Client: The target is a secreted protein/lipoprotein from Streptomyces.

Target sequence: MAKSEAVATYEQYWEEMERLYADSHNNGTGLKQFAAGAALAGAKADSKAMHDKGNLITGTVAVGTPTVTKVDIDRRIPNVMISSCLDITNWKVVESGTKKALPLPKDRLTKYVVVSTVERWPEGWRVIKDEPQGTKC

Starting minibinder sequence: SEEEAKVEAIVAKSKLKTALKQARQRLKEKGDKKNLEKVESILKKTEETPLKPDKYSKQFNTFKSLFKQVAPIASKYMLVAILLAEYFESKDN

The two are predicted to dock like this:
Amino acid sequence: MAKSEAVATYEQYWEEMERLYADSHNNGTGLKQFAAGAALAGAKADSKAMHDKGNLITGTVAVGTPTVTKVDIDRRIPNVMISSCLDITNWKVVESGTKKALPLPKDRLTKYVVVSTVERWPEGWRVIKDEPQGTKC
Amino acid sequence: SEEEAKVEAIVAKSKLKTALKQARQRLKEKGDKKNLEKVESILKKTEETPLKPDKYSKQFNTFKSLFKQVAPIASKYMLVAILLAEYFESKDN
């Protein structure tokens, strides 16, 4: 139950990340339901900086098989750690007015491990930290 | 405000650590010893820089300066590093 709820929250977090990045008028209201802490603040800062330059990220992200790697229920605020394979192959950086795709580095990582911390709050679970790793998957 | 400065410093430190850890792994895979040593040095300095009240703006600028030292290396391999460069640029202007 706790593991499956945390994983569902993590998947919804990435759905909201897609919406946040693709729409310059999105201020993170949807993301706030599934994120908090450094994860929320960092996502909003990234999207704002990109959108202020007239750019969007479009396309879907695939979260591989998210796996709970640690459960810490002995805390006042329980949390879990999730490891997943994030696939951003289909992301494009586009100019918002023209929808023209900008070139991206050919050697870039497009599929990599992310380790995330998800806390159980009274109102539901929240992704509080999102830590991309250098490990390919 | 102090709260805004706190959030900015926390976010900057977290994003910088993430970019450096990804760069470190990629540089290990490619066998690039010179750039690996640079990235590891900057990662150590980042981790050792505390987040303290009344010093958040200074700490933010420290993280920005540390990122500038590795930005060309990190941005080559990671979209997250490209986004971080744009983030720090937005705070310069």
């Amino acid at each position: 139950m706790a593991k499956s709820e945390a994983v569902a929250t993590y998947e919804q977090y990435w759905e909201e990340m897609e919406r946040l990045y693709a729409d310059s008028h999105n201020n993170g209201t949807g993301l706030k339901q599934f994120a908090a802490g450094a994860a929320l603040a960092g996502a909003k800062a990234d999207s704002k900086a990109m959108h202020d330059k007239g750019n969007l990220i479009t396309g879907t992200v695939a979260v591989g098989t998210p796996t709970v790697t640690k459960v810490d229920i002995d805390r006042r605020i329980p949390n879990v750690m999730i490891s997943s394979c994030l696939d951003i192959t289909n992301w494009k950086v586009v100019e918002s007015g023209t929808k023209k795709a900008l070139p991206l580095p050919k050697d870039r990582l497009t599929k990599y491990v992310v380790v995330s911390t998800v806390e159980r709050w009274p109102e539901g679970w929240r992704v509080i930290k999102d830590e991309p790793q250098g490990t390919k998957c | 405000s102090e709260e805004e400065a706190k959030v900015e410093a926390i976010v900057a430190k977290s994003k910088l650590k993430t970019a450096l850890k990804q760069a470190r792994q990629r540089l290990k895979e490619k066998g690039d010893k010179k750039n690996l040593e640079k990235v590891e040095s900057i990662l150590k300095k980042t981790e050792e820089t505390p987040l303290k009240p009344d010093k958040y703006s200074k700490q933010f600028n420290t993280f920005k300066s540390l990122f500038k030292q590795v930005a060309p290396i990190a941005s080559k391999y990671m979209l997250v590093a490209i986004l971080l460069a744009e983030y720090f640029e937005s705070k310069d202007n």

Consultant: All structures and binding outcomes here are computed predictions, untested by experiment.

Client: For the first trial, tell me whether p.Thr18Leu + p.Lys76Phe is predicted to hold the target better or worse than the starting design. Binder Thr18 rests against target Pro132, while Lys76 grazes target Pro105, Asp107 and Arg108.

Consultant: Far worse, by prediction. No reliable pose emerges, and neither replacement can be blamed individually.

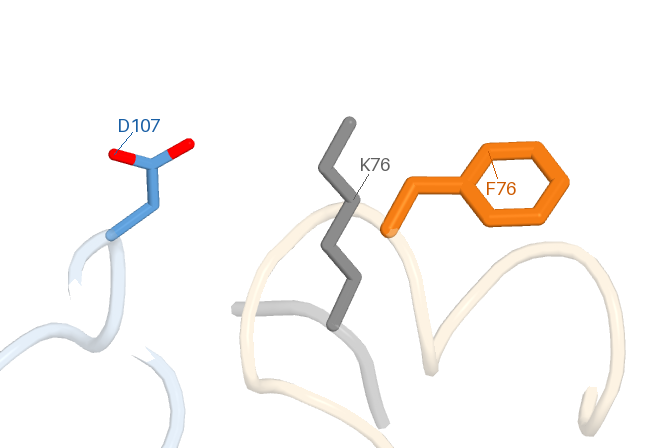
The variant overlaid on the earlier design's pose shows p.Lys76Phe, old side chain gray and new orange, with target Asp107 in blue. Each close-up shows one of several predicted models, with close polar atoms joined by dashes; a bond that most other predictions lack is treated as absent in the text.

Client: How would p.Tyr77Glu + p.Tyr87Phe change the interaction? Binder Tyr77 contacts target Asp107 and shares a backbone hydrogen bond with target Leu109; Tyr87 meets target Ala45.

Consultant: It is predicted to weaken, leaving the pose uncertain. Glutamate might repel target Asp107, though the tyrosine hydroxyl lost at 87 could also matter.

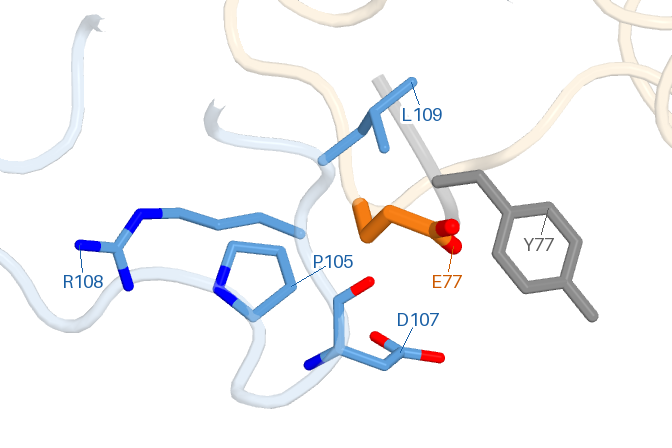
Replacement p.Tyr77Glu with target Pro105, Asp107, Arg108 and Leu109.

Client: Is p.Arg26Asp + p.Glu29Gln expected to enhance or reduce affinity? Binder Arg26 hydrogen-bonds to target Asp107's backbone and touches Leu109 near Lys136; binder Glu29 skims target Gly134 and Lys136.

Consultant: Expected to reduce it. There is no dependable pose, but an acid beside target Asp107 is a plausible liability.

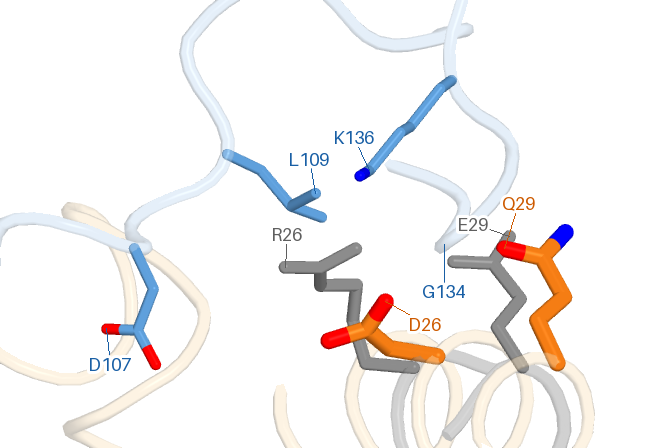
Replacements p.Arg26Asp + p.Glu29Gln with target Asp107, Leu109, Gly134 and Lys136.

Client: Does p.Glu89Asp enhance binding? Binder Glu89, in helix 4, forms a salt bridge with target Lys53.

Consultant: No, predicted binding is essentially unaltered. The shorter acid keeps the bridge, so either length seems adequate.

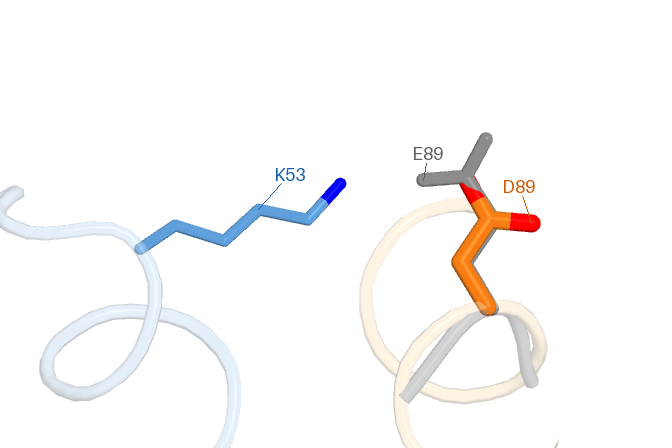
Replacement p.Glu89Asp with target Lys53.

Client: Does p.Tyr77Met + p.Glu86Val strengthen or weaken the complex? Binder Tyr77 engages target Asp107 and Leu109; Glu86 leans on target Lys53.

Consultant: It weakens the modelled complex, with no convincing pose. Both variants lacking Tyr77 suffer, suggesting its ring matters, although neither isolates it.

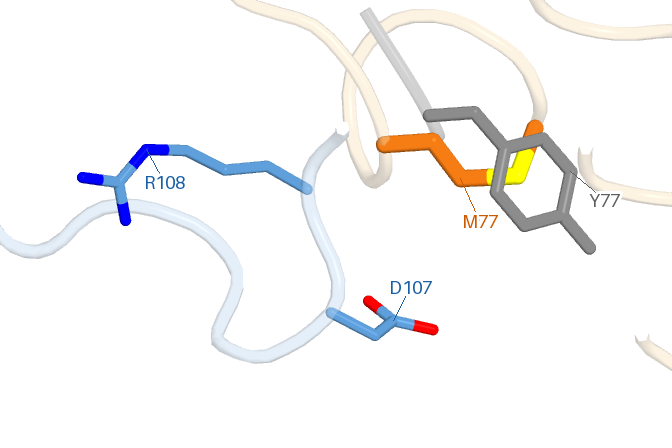
Replacement p.Tyr77Met with target Asp107 and Arg108.

Client: Does p.Val7Leu + p.Ser75Lys compromise recognition? Binder Val7, in helix 1, hardly reaches target Ala41; Ser75, in helix 3, brushes target Pro105.

Consultant: No, predicted recognition improves, and this variant becomes the incumbent. Leu7 settles against target Ala41, while Lys75 stays peripheral. Leucine's longer hydrophobic reach may explain the gain, but neither replacement appears alone.

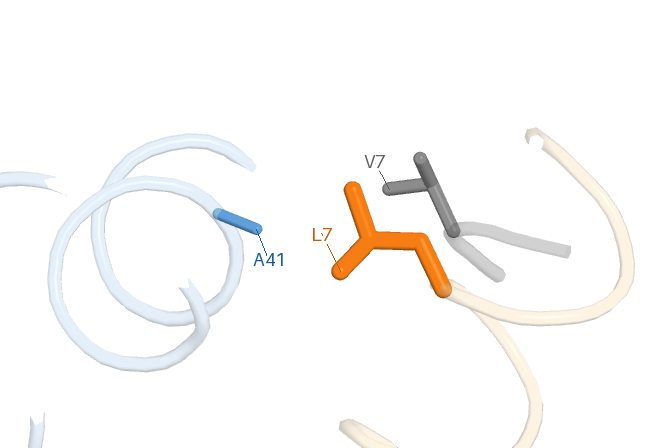
Replacement p.Val7Leu with target Ala41.

Client: Does p.Ile10Tyr + p.Lys30His bind better or worse than that incumbent? Binder Ile10 grazes target Ala38; Lys30 forms a salt bridge with target Asp107.

Consultant: Neither; predicted binding looks about equal, so the incumbent stays. Tyr10 lies against target Ala38, while His30 has no lasting contact. Gain and loss may cancel.

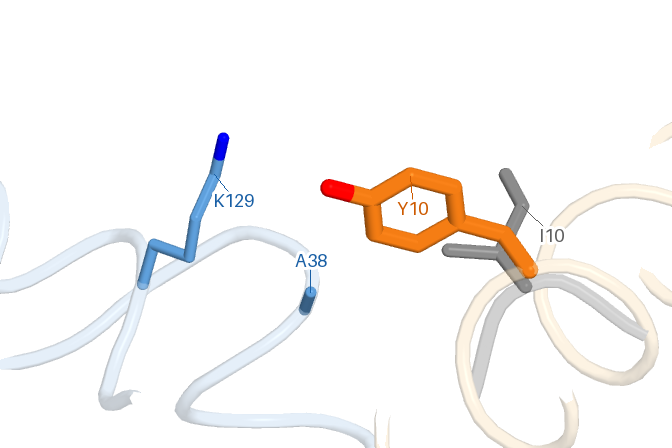
Replacement p.Ile10Tyr with target Ala38 and Lys129.

Client: How would p.Lys76Trp change the interaction? Binder Lys76 now only skims target Pro105.

Consultant: It is predicted to weaken. Tryptophan merely brushes target Pro105 and Asp107, so contacts offer little explanation. With the earlier phenylalanine variant, this hints that aromatics suit position 76 poorly.

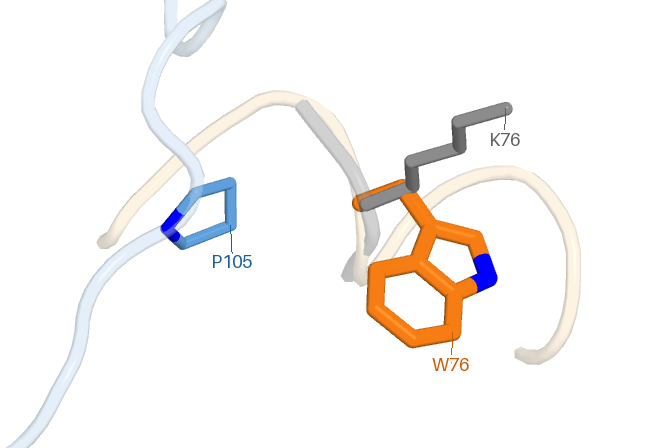
Replacement p.Lys76Trp with target Pro105.

Client: Should p.Lys30Arg, at the salt bridge to target Asp107, enhance or reduce affinity?

Consultant: It is expected to do neither. Arginine preserves the charge and bridge, probably explaining the tie, though binder Arg26 also gains a bridge to that aspartate.

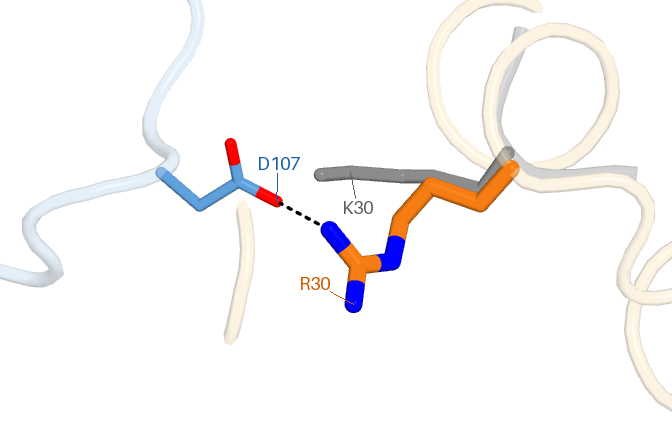
Replacement p.Lys30Arg with target Asp107.

Client: Does p.Leu79Lys enhance binding? Binder Leu79, in helix 4, lightly touches target Ile57, Ile88, Trp91, Val93 and Leu104.

Consultant: No, it reduces predicted binding. Lysine grazes the same residues except Ile88, and this hydrophobic patch probably accommodates a charge poorly.

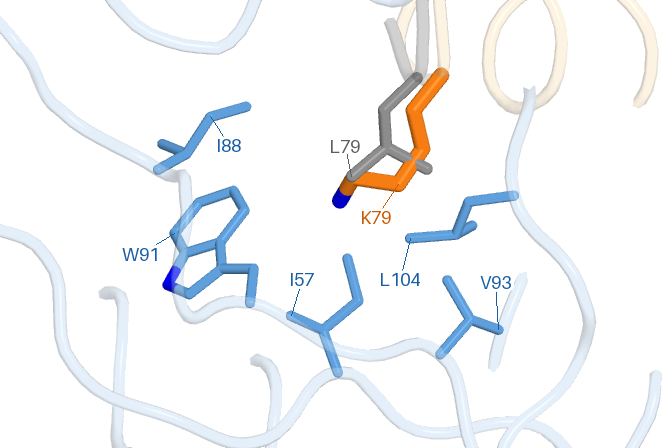
Replacement p.Leu79Lys with target Ile57, Ile88, Trp91, Val93 and Leu104.

Client: Does p.Arg26Trp strengthen or weaken the complex? Binder Arg26 meets target Asp107's backbone and Leu109, close to the like-charged Lys136.

Consultant: Neither, in the model. Tryptophan retains only the contact with target Leu109. Relief from charge repulsion may offset the lost hydrogen bond.

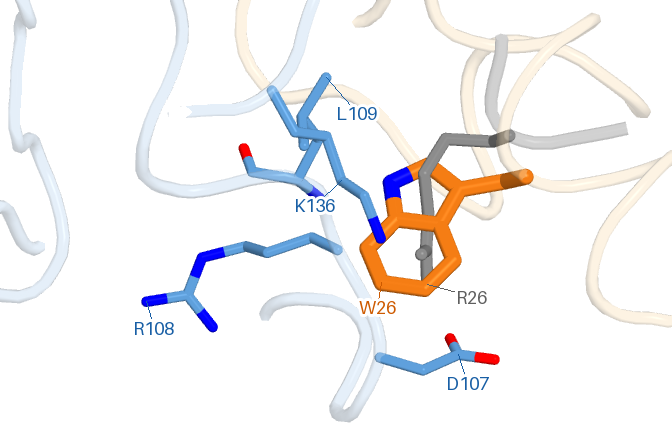
Replacement p.Arg26Trp with target Asp107, Arg108, Leu109 and Lys136.

Client: Does p.Lys21Arg compromise recognition? Binder Lys21, in helix 1, scarcely reaches target Gly134.

Consultant: No, predicted recognition is unaffected. Arginine makes the same faint contact with the same charge, apparently adding nothing.

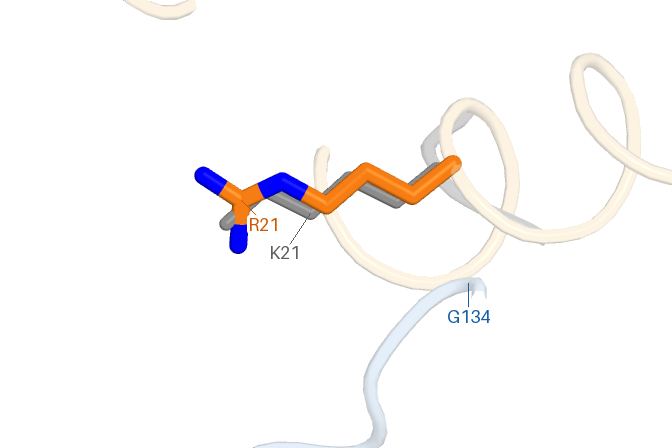
Replacement p.Lys21Arg with target Gly134.

Client: Tell me whether p.Glu86Phe does better or worse than the incumbent. Binder Glu86 lies against target Lys53.

Consultant: Neither; computed binding is about equal. Phenylalanine rests on that lysine too, suggesting the contact needs no negative charge.

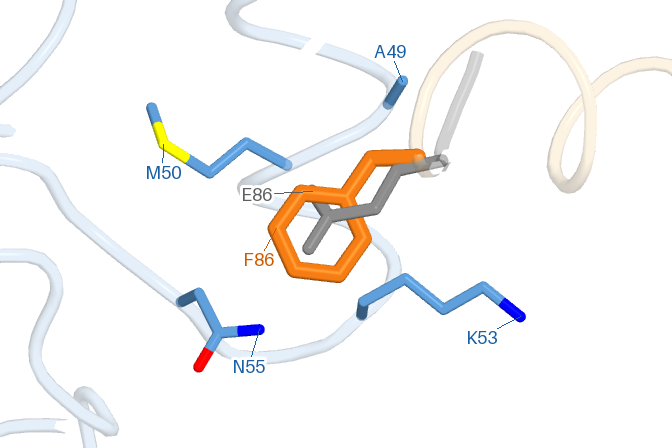
Replacement p.Glu86Phe with target Ala49, Met50, Lys53 and Asn55.

Client: How would p.Leu79Trp + p.Glu86Gln change the interaction? Binder Leu79 skims the hydrophobic patch, and Glu86 meets target Lys53.

Consultant: Little change is predicted. Trp79 presses into the patch and Gln86 meets target Met50, but binder Lys30 loses its salt bridge and Leu83 leaves target Ile57. Those losses may balance the fuller packing.

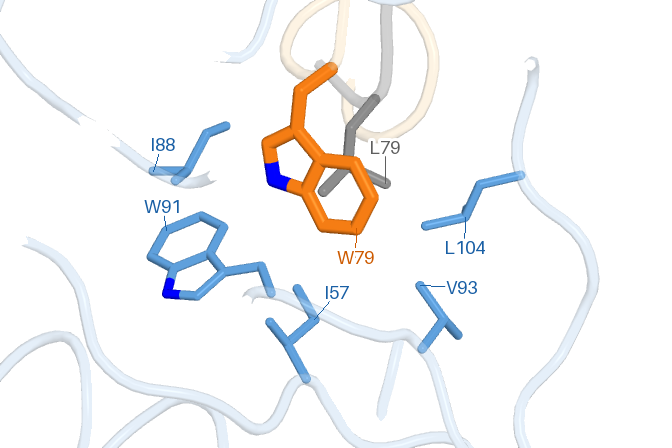
Replacement p.Leu79Trp with target Ile57, Ile88, Trp91, Val93 and Leu104.

Client: Is p.Met78Ser expected to enhance or reduce affinity? Binder Met78, in the loop between helices 3 and 4, brushes target Arg108 and Leu109.

Consultant: Expected to enhance it greatly, making this the incumbent. Serine itself only grazes target Arg108. Elsewhere, binder Gln25 reaches target Lys136, Arg26 forms a salt bridge with target Asp107, and Leu83 meets target Asp46. A small loop residue may let the helices seat better.

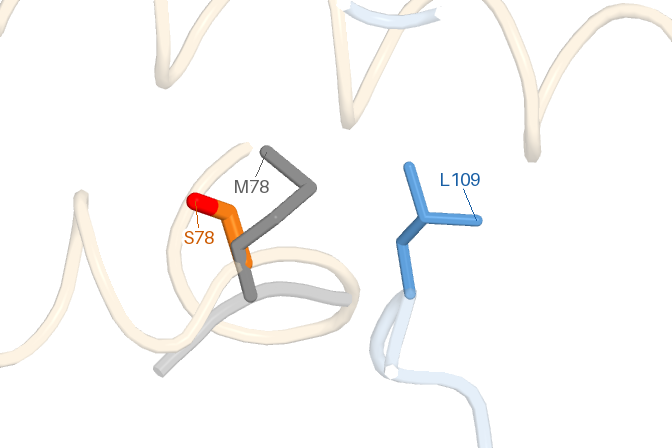
Replacement p.Met78Ser with target Leu109.

Client: Does p.Ser78Pro enhance binding, given how lightly that serine touches target Arg108?

Consultant: No, predicted binding falls sharply. Proline skims target Arg108 and Leu109, while binder Arg26, Glu29 and Lys30 lose their packing against target Leu109, Lys136 and Asp107, respectively. Its constrained backbone may distort the loop and shift the binder.

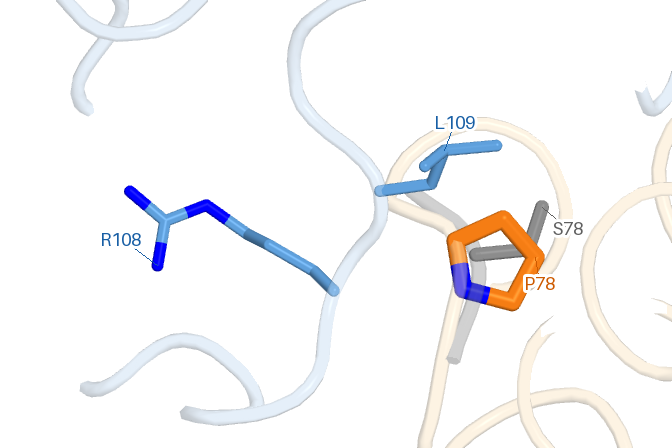
Replacement p.Ser78Pro with target Arg108 and Leu109.

Client: Does p.Thr18Ser strengthen or weaken the complex? Binder Thr18 rests on target Pro132 and now hydrogen-bonds to its backbone.

Consultant: It strengthens the predicted complex and is carried forward. Serine keeps both interactions. Along helix 1, Leu7 gains contact with target Gly37, Val11 meets target Ala38, and Lys21 hydrogen-bonds to target Gln133. Removing a methyl group may let the helix settle closer.

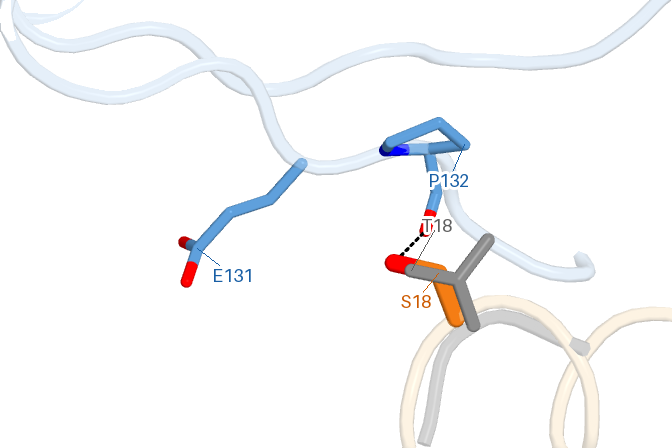
Replacement p.Thr18Ser with target Glu131 and Pro132.

Client: Does p.Gln25Met compromise recognition? Binder Gln25 contacts target Gly134 and Lys136.

Consultant: No, modelled recognition is about the same. Methionine adds target Leu109, but binder Lys21 loses its hydrogen bond and Glu29 its packing against target Lys136, possibly an even trade.

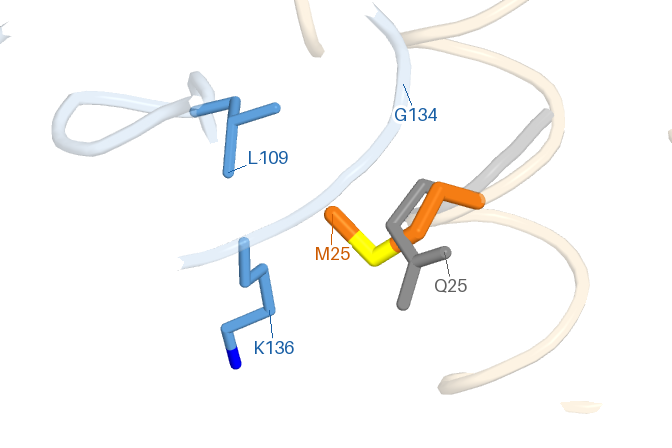
Replacement p.Gln25Met with target Leu109, Gly134 and Lys136.

Client: With binder Lys21 now hydrogen-bonded to target Gln133, does p.Lys21Arg fare better or worse in this trial?

Consultant: Neither; predicted binding roughly matches the incumbent's. Arginine only brushes target Gln133 and Gly134, suggesting that hydrogen bond contributes little.

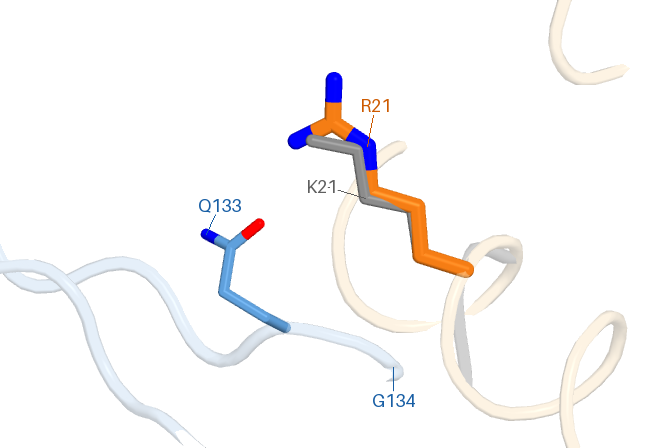
Replacement p.Lys21Arg with target Gln133 and Gly134.

Client: Which design is best overall?

Consultant: The one carrying p.Val7Leu + p.Thr18Ser + p.Ser75Lys + p.Met78Ser. Its interface is confidently modelled, and its predicted binding is far better than the starting design's.

Its sequence: SEEEAKLEAIVAKSKLKSALKQARQRLKEKGDKKNLEKVESILKKTEETPLKPDKYSKQFNTFKSLFKQVAPIAKKYSLVAILLAEYFESKDN

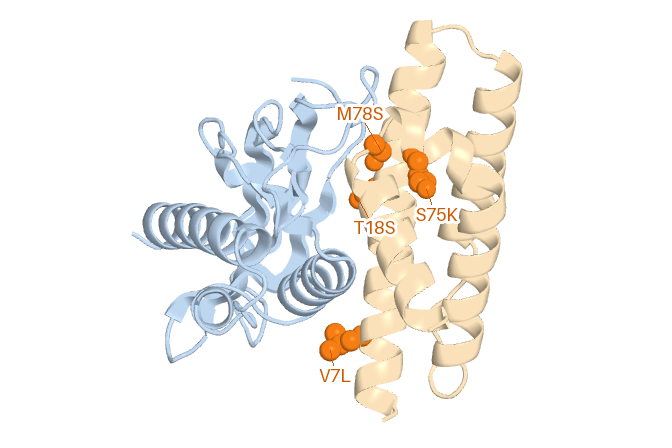
The whole final complex, with the target pale blue, the binder pale orange and side chains differing from the start as orange spheres.

Client: What does this target want from a binder?

Consultant: The predictions favor helix 1 fitting closely along the target. Hydrophobic Leu7 and Val11 cover the target's glycines and alanines from Gly37 to Gly42, and small, polar Ser18 bonds to target Pro132's backbone. Binder Lys15 pairs with target Asp46, Glu29 with target Lys136, and Arg26 and Lys30 with target Asp107, although some variants lose the charge at 26 or 30 without evident cost.

Further along the binder, they favor tyrosine at 77 beside target Asp107 and Leu109, serine at 78, and a hydrophobic side chain at 79 facing target Ile88 and Trp91. Either acid at 89 pairs with target Lys53, while position 86 tolerates quite different chemistry.

They disfavor proline at 78, lysine at 79 and tryptophan at 76. Replacing Tyr77 or putting an acid at 26 also looks risky, though that evidence comes only from paired replacements.